The starting design is a nanobody (VHH) against a GHKL domain-containing protein from Bacteroidota.

Target sequence: MSLSDLLRYQLYDSARPEVLLTSDIHFLNDCLNLEKIRRDHFDFTISKEGQISGIQVPPFLFITFVENAIKHSLDPDHISYVQVYFHIIGSILIFTCINSKPVKEMRADNPGGLGLINVKRRLELLFGTKHELLINETEDLYTVKLTIKL

Starting nanobody: QVQLQESGGGLVQAGGSLRLSCAASGQTDSIIFMGWFRQAPGKEREFVALINWRYGSTYYADSVQGRFTISRDNAETTVYLQMNSLKPEDTAVYYCAAWAQVGTVPGGLKDYWGQGTQVTVSS

This is the structural model for those sequences.
């Protein structure tokens, strides 16, 4: 179901259209709600600060990070969560995506493999030096922070 | 929980330079970003510059790119704005701002603002 929605979204990208950030956030919320329904021990939040309305972004910019967060938060024995933050500071957009890590997993599948490489390449093409992607991982948490000058 | 004090404003001739300082006090260990905004009379407050406190990455409004430089002093939790090649349109009240982590949540940020310092650029 969500894959077919992604394909439909990409078919409209022939002229590199932008979408409202609020529409992308609504899409992310739908994806996370679906996951919450499918899993017994999963919760999420999406928080927004600053002047969000009217901002346009390239489509599918954030979904890869959220999908990675969902995938790597899976823990059948303990509560798991994903937390998403959007902050607008002047012309700067700060996206933060945090996921809990499973208690027993010492090493996940390569979460930054082809998907992360593709996202990094797309960010460079779209924003060049006007972006910064930082990834921090501890035993308990995986955190992505993406800063973009709009 | 964070208090910000600007200093260094004043009157300067067009083409001149000025350096603003902003000292942070209180619970400064939680600061993630610091930066500068400005507000001219009759205009909305606008972004000037931002620095990521931990990593040092800097961001500038297009109108000041190449003329202004934001920098930091880690030991004193102080941010600076070096303003070169000043123009009359840079005349404004300059506000220091900080965004600090709330509790243990890495993505939750709260903003704090200083009282502002006047910069006047005469032609």
């Amino acid at each position: 179901m969500s894959l077919s929605d992604l394909l439909r979204y990409q078919l409209y990208d022939s002229a590199r259209p932008e979408v409202l950030l609020t529409s992308d956030i609504h899409f992310l919320n739908d994806c996370l709600n679906l996951e919450k329904i499918r899993r017994d021990h999963f919760d999420f939040t999406i928080s927004k600060e600053g002047q969000i309305s009217g901002i346009q972004v390239p489509p599918f910019l954030f979904i890869t990070f959220v999908e990675n967060a969902i995938k790597h938060s899976l823990d059948p024995d303990h509560i798991s969560y994903v937390q998403v933050y959007f902050h607008i500071i002047g012309s700067i957009l700060i996206f933060t995506c945090i996921n809990s890590k499973p208690v027993k997993e010492m090493r996940a599948d390569n979460p930054g493999g082809l998907g992360l490489i593709n996202v990094k390449r797309r960010l460079e093409l779209l924003f060049g030096t006007k972006h910064e992607l930082l990834i921090n991982e501890t035993e308990d948490l995986y955190t992505v922070k993406l800063t973009i000058k709009l | 929980q964070v208090q910000l004090q600007e200093s260094g404003g004043g009157l300067v001739q067009a083409g001149g330079s000025l350096r603003l300082s902003c000292a942070a006090s209180g619970q400064t260990d939680s600061i993630i970003f610091m930066g500068w905004f400005r507000q001219a009379p009759g205009k909305e407050r606008e972004f000037v510059a931002l620095i990521n406190w931990r990593y040092g990455s800097t961001y500038y409004a297009d109108s000041v790119q190449g003329r202004f430089t934001i920098s930091r002093d880690n030991a004193e939790t102080t941010v600076y704005l070096q303003m070169n090649s000043l123009k009359p349109e840079d005349t404004a009240v300059y506000y220091c701002a900080a965004w600090a982590q709330v509790g243990t949540v890495p993505g939750g940020l709260k903003d704090y603002w200083g009282q502002g310092t006047q910069v006047t650029v005469s032609s």

All structures and outcomes here are computed predictions, and none is measured. Numbering is sequential along each chain rather than following an antibody scheme.

The nanobody sits mainly on the target's strands. Its F33, F37, F47, L50 and W99 cover a hydrophobic patch formed by target I89, G90, I92 and I94. CDR2 hydrogen-bonds to target E132, framework D62 pairs with target K149, and CDR3 extends over target Y85, H87 and I98.

## Trial 1

F33Y adds a hydroxyl to a CDR1 ring resting on target I94. Predicted affinity increases, and this becomes the running best. The tyrosine keeps the same packing, so the contacts do not explain the gain.

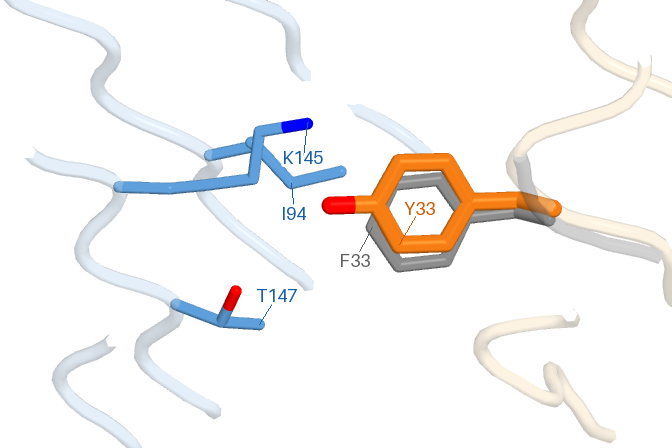
F33Y near target I94, K145 and T147, with the old side chain gray, the new one orange and target residues blue. In every panel, a dashed line is a polar contact in that particular model; a bond that most other predictions lack is treated as absent in the text.

## Trial 2

Y55G removes a CDR2 ring lying against target L134, while W99F shrinks a CDR3 ring on target I89. The predicted effect is strongly negative, and both are discarded. The nanobody cannot be placed reliably, possibly because two hydrophobic contacts are reduced at once.

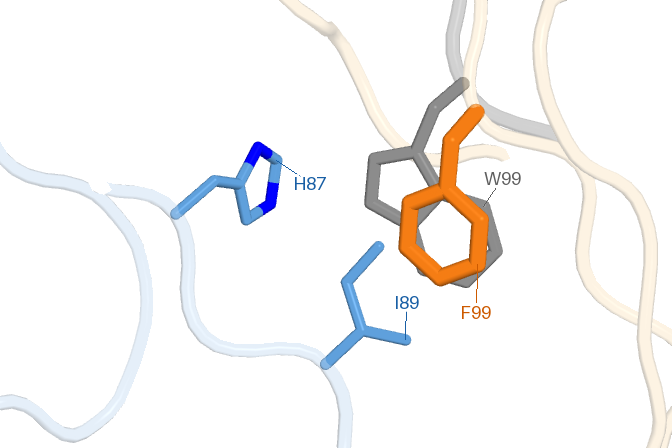
W99F beside target H87 and I89.

## Trial 3

I32E puts an acid where CDR1 grazes target K145, and Y55R replaces the ring on target L134. The pair outperforms in silico and is kept. Binder E32 forms a salt bridge with target K145, while R55 forms another with target E132 and still covers target L134. Charge complementarity probably helps, though neither mutation is isolated.

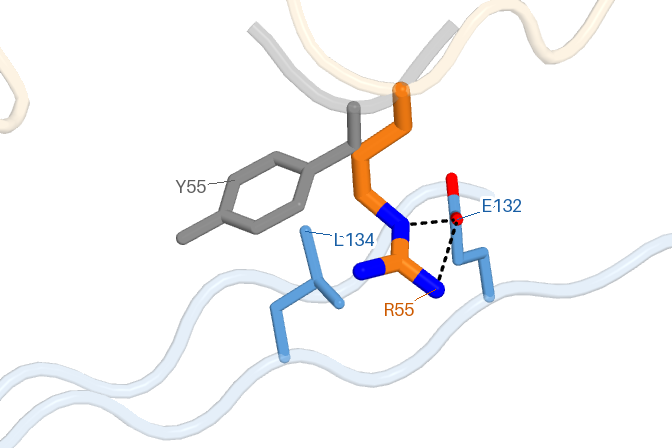
Y55R with target E132 and L134.

## Trial 4

In CDR3, P106K replaces a proline seated on target I98, and G107I enlarges a glycine that skims target Y85, H87, T96 and I98. Predicted affinity decreases sharply, so the running best stands. Binder I107 meets target Q83, Y85 and T96, but K106 finds no lasting partner. The loop's shape may depend on proline's rigidity or glycine's freedom.

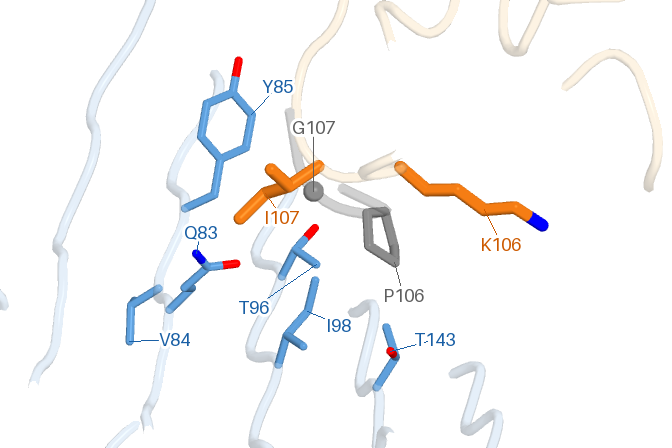
G107I and P106K near target Q83, Y85, T96 and I98.

## Trial 5

Y33F restores phenylalanine against target I94, R55G removes the side chain engaging target E132 and L134, and P106L replaces the proline on target I98. The variant is expected to be a much weaker binder and is dropped. Binder F33 keeps its packing and N52 gains a hydrogen bond to target E132, but G55 and L106 hardly reach the surface. The lost salt bridge and packing plausibly both contribute.

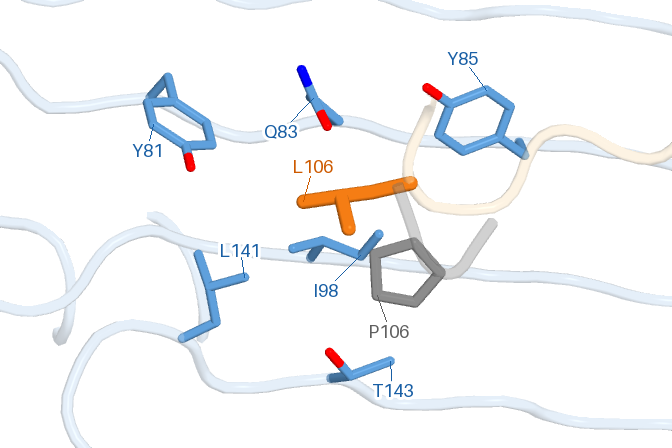
P106L near target Q83, Y85 and I98.

## Trial 6

R55A truncates the arginine paired with target E132, and P106R puts a long cation in place of the proline on target I98. Together they are expected to hurt considerably, and neither is retained. No dependable binding arrangement emerges, which again suggests that one or both replaced residues matter.

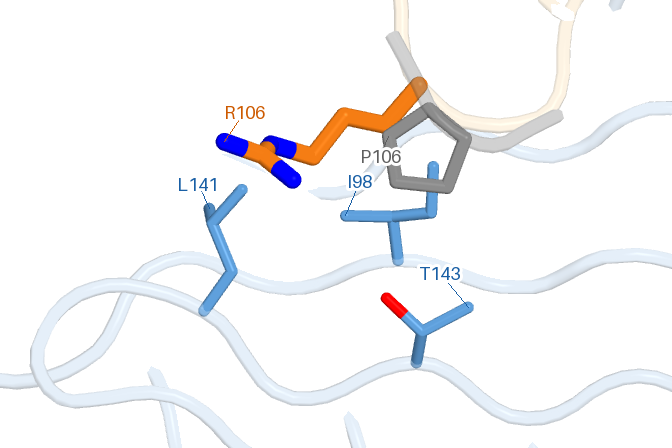
P106R with target I98, L141 and T143.

## Trial 7

W99F reduces the ring on target I89, and G108R replaces a CDR3 glycine that brushes target Y85. This design underperforms in silico by a wide margin and is set aside. Binder F99 still meets target I89, and R108 lies on target Y85 and pairs with target E49, while R55 loses packing against target E132. A new salt bridge evidently does not guarantee a predicted gain.

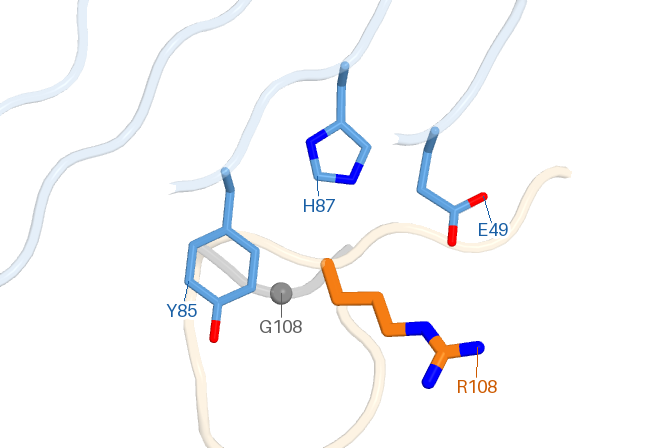
G108R with target E49, Y85 and H87.

## Trial 8

P106L alone exchanges the proline on target I98 for leucine. Predicted affinity decreases, and proline stays. Leucine preserves that contact, although binder R55 loses its packing on target E132. Proline may therefore contribute backbone restraint as well as a nonpolar surface.

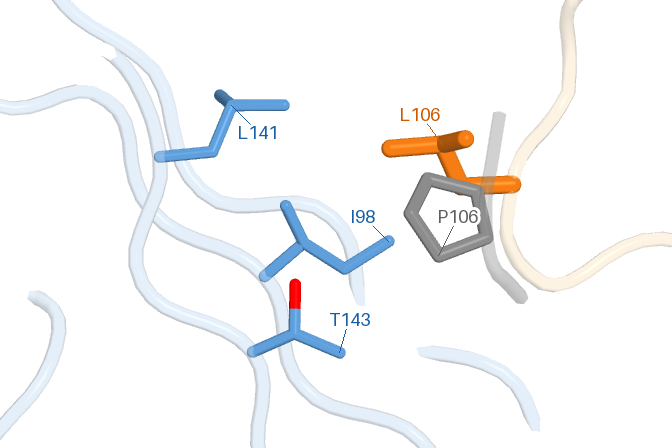
P106L beside target I98, L141 and T143.

## Trial 9

E32D shortens the acid paired with target K145, while G107D and G108Y add side chains to glycines in light contact with target Y85. The predicted effect is large and negative, leaving the running best unchanged. The complex is too uncertain to assign contacts; crowding or distortion of CDR3 is one possible cause.

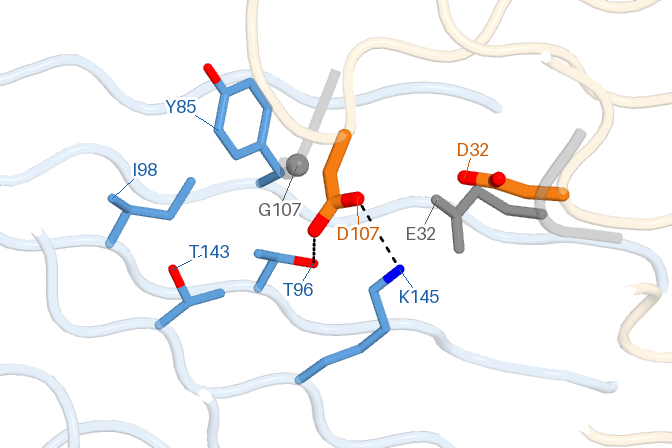
G107D and E32D with target Y85, T96, I98 and K145.

## Trial 10

W99L swaps the ring on target I89 for a branched chain, and G108T replaces the glycine grazing target Y85. Predicted affinity is essentially unchanged, and neither is adopted. Both positions keep their contacts. Elsewhere, gains at target K130, E132 and K149 may offset packing lost at target I89 and G90.

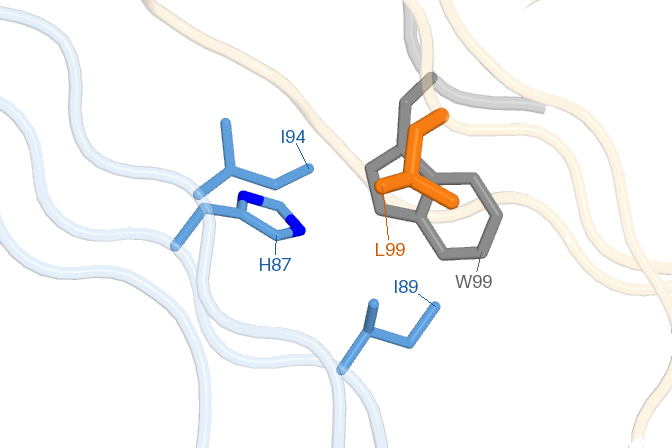
W99L among target H87, I89 and I94.

## Trial 11

Y59F removes the hydroxyl from a CDR2 tyrosine that rests on target I92 and T147 and hydrogen-bonds to target E132. The predicted effect is neutral, so tyrosine remains. Phenylalanine loses the hydrogen bond but keeps the packing and adds target H131, suggesting that the ring matters more than the hydroxyl.

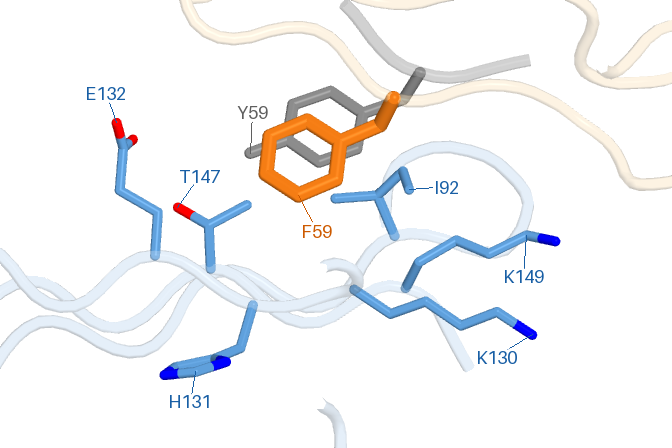
Y59F with target I92, H131, E132 and T147.

## Trial 12

L109Q places a polar amide where a CDR3 leucine leans on target H87. This mutation is expected to hurt greatly and is not kept. The nanobody's position becomes uncertain. Burying an amide without hydrogen-bond partners is costly, so this site probably needs a nonpolar side chain.

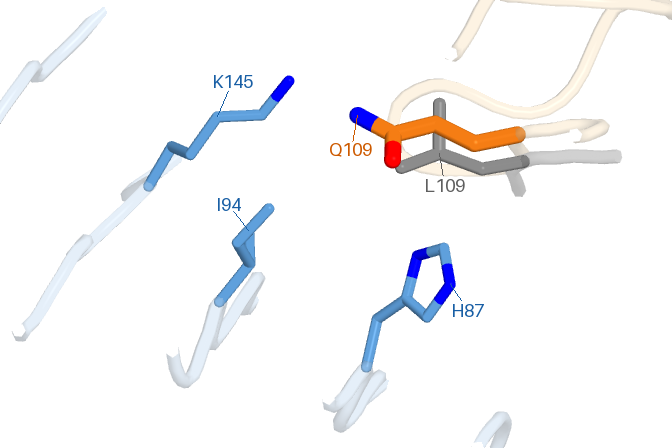
L109Q near target H87, I94 and K145.

## Trial 13

W99L replaces the tryptophan on target I89, and G108R the glycine brushing target Y85. The combination is expected to be a stronger binder and becomes the running best. Binder L99 holds target I89, R108 lies against target Y85, and N52 gains a hydrogen bond to target E132. Framework F47 shifts from target G90 to target K149.

Trials 7 and 10 each differ from this design at one position. They show that leucine is favored over phenylalanine alongside binder R108, and arginine over threonine alongside L99, perhaps because its length allows fuller contact with target Y85.

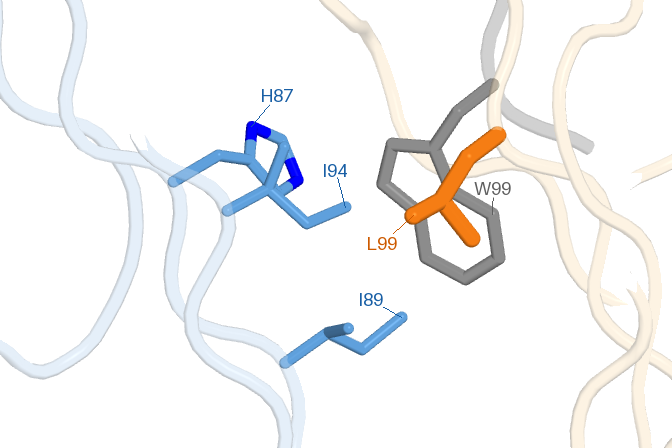
W99L beside target H87, I89 and I94.

## Trial 14

S57H replaces a CDR2 serine hydrogen-bonded to target E132. In CDR3, V102I alters a residue with no stable partner, and V105Q one resting on target Y85. Predicted affinity increases, and all three are carried forward. Binder H57 lies against target E132 and hydrogen-bonds to the backbone of target T129 and H131, whereas I102 remains unengaged and Q105 makes only glancing contacts. The new bonds could explain the gain, but the mutations are not separated here.

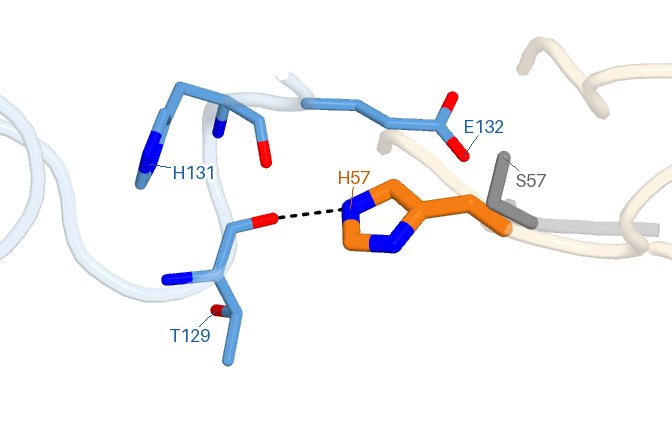
S57H with target T129, H131 and E132.

## Trial 15

E32D shortens the partner of target K145, and T58A trims a CDR2 residue that just reaches target T129. The variant performs about equally in silico and is not adopted. Binder D32 maintains the salt bridge, suggesting that charge matters more than length here.

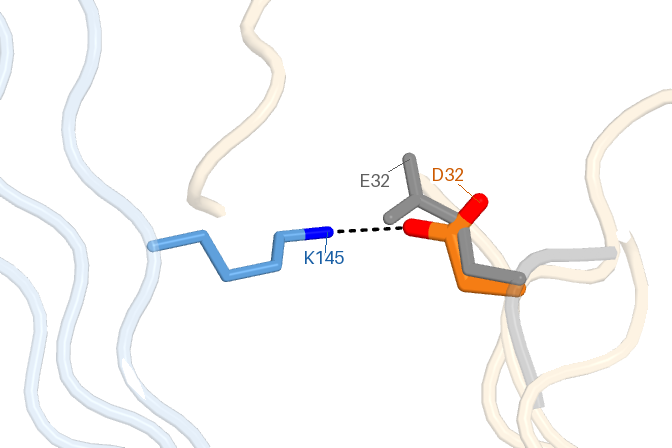
E32D beside target K145.

## Trial 16

Y33W enlarges a ring contacting target I94 and T147. Y59G removes one that now spans target I92, K130, H131, E132, T147 and K149, and P106R replaces the proline on target I98 and T143. Predicted affinity decreases steeply, and all are rejected. No trustworthy complex results; losing so central a ring is plausibly costly, though any of the mutations may contribute.

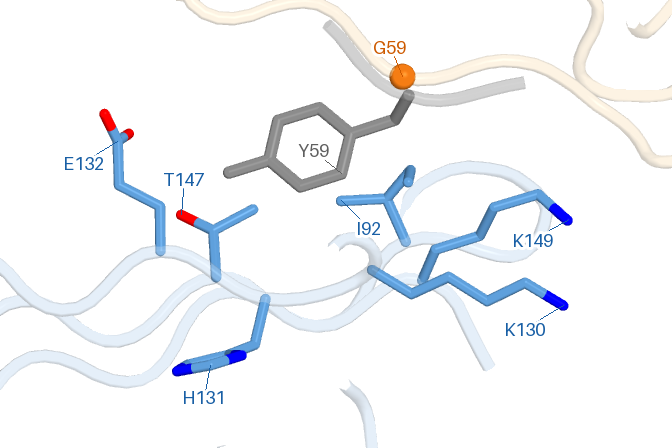
Y59G among target I92, K130, H131, E132, T147 and K149.

## Trial 17

H57L replaces the histidine bonded to the backbone of target T129 and H131. It underperforms in silico, so histidine stays. Leucine still lies against target E132, but its side chain cannot hydrogen-bond, supporting a role for histidine's polar ring.

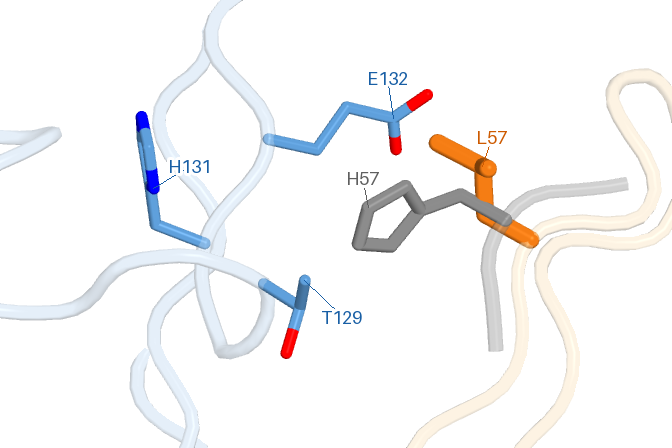
H57L with target T129, H131 and E132.

## Trial 18

Y59Q replaces the ring spanning target I92, T147 and their neighbors, and D111T changes a CDR3 aspartate contacting target H87 and I89. The predicted effect is strongly negative, and neither is kept. Binder T111 preserves its contacts, while Q59 gains a backbone bond to target T129 but loses target H131, E132 and T147. Binder R55 also loses its salt bridge and L109 its hold on target H87, so the tyrosine may help seat the wider interface.

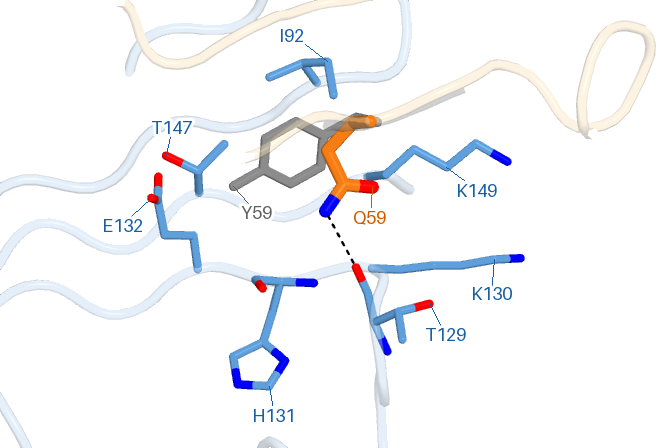
Y59Q near target I92, T129, H131, E132 and T147.

## The resulting design

The overall best comes from trial 14 and carries I32E, F33Y, Y55R, S57H, W99L, V102I, V105Q and G108R. It far outperforms the start in silico, with a confidently predicted interface.

Final nanobody: QVQLQESGGGLVQAGGSLRLSCAASGQTDSIEYMGWFRQAPGKEREFVALINWRRGHTYYADSVQGRFTISRDNAETTVYLQMNSLKPEDTAVYYCAALAQIGTQPGRLKDYWGQGTQVTVSS

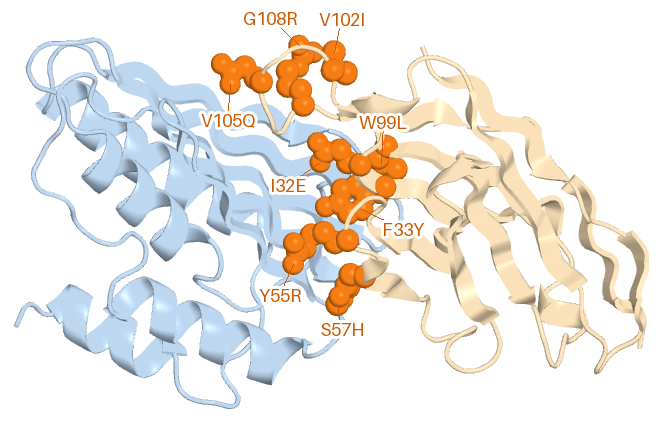
The whole complex, with the target pale blue, the binder pale orange and side chains differing from the start as orange spheres.

The predictions favor nonpolar cover for target I89, I92 and I94, supplied by binder Y33, F37, F47, L50, L99, L109 and W113. Around this patch they favor complementary charges: an acid at binder position 32 for target K145, arginine at 55 for target E132, and the untested D62 for target K130 and K149. In CDR2, they prefer histidine at 57 to reach the target backbone and an aromatic ring at 59. In CDR3, they prefer proline at 106 against target I98, and arginine at 108 over target Y85 when position 99 is leucine.

Single mutations argue against glutamine at binder position 109 and leucine at 57 or 106. Truncating 55, removing the ring at 59, placing phenylalanine at 99 and replacing glycine 107 are also disfavored in the predictions, although that evidence comes mostly from combined mutations.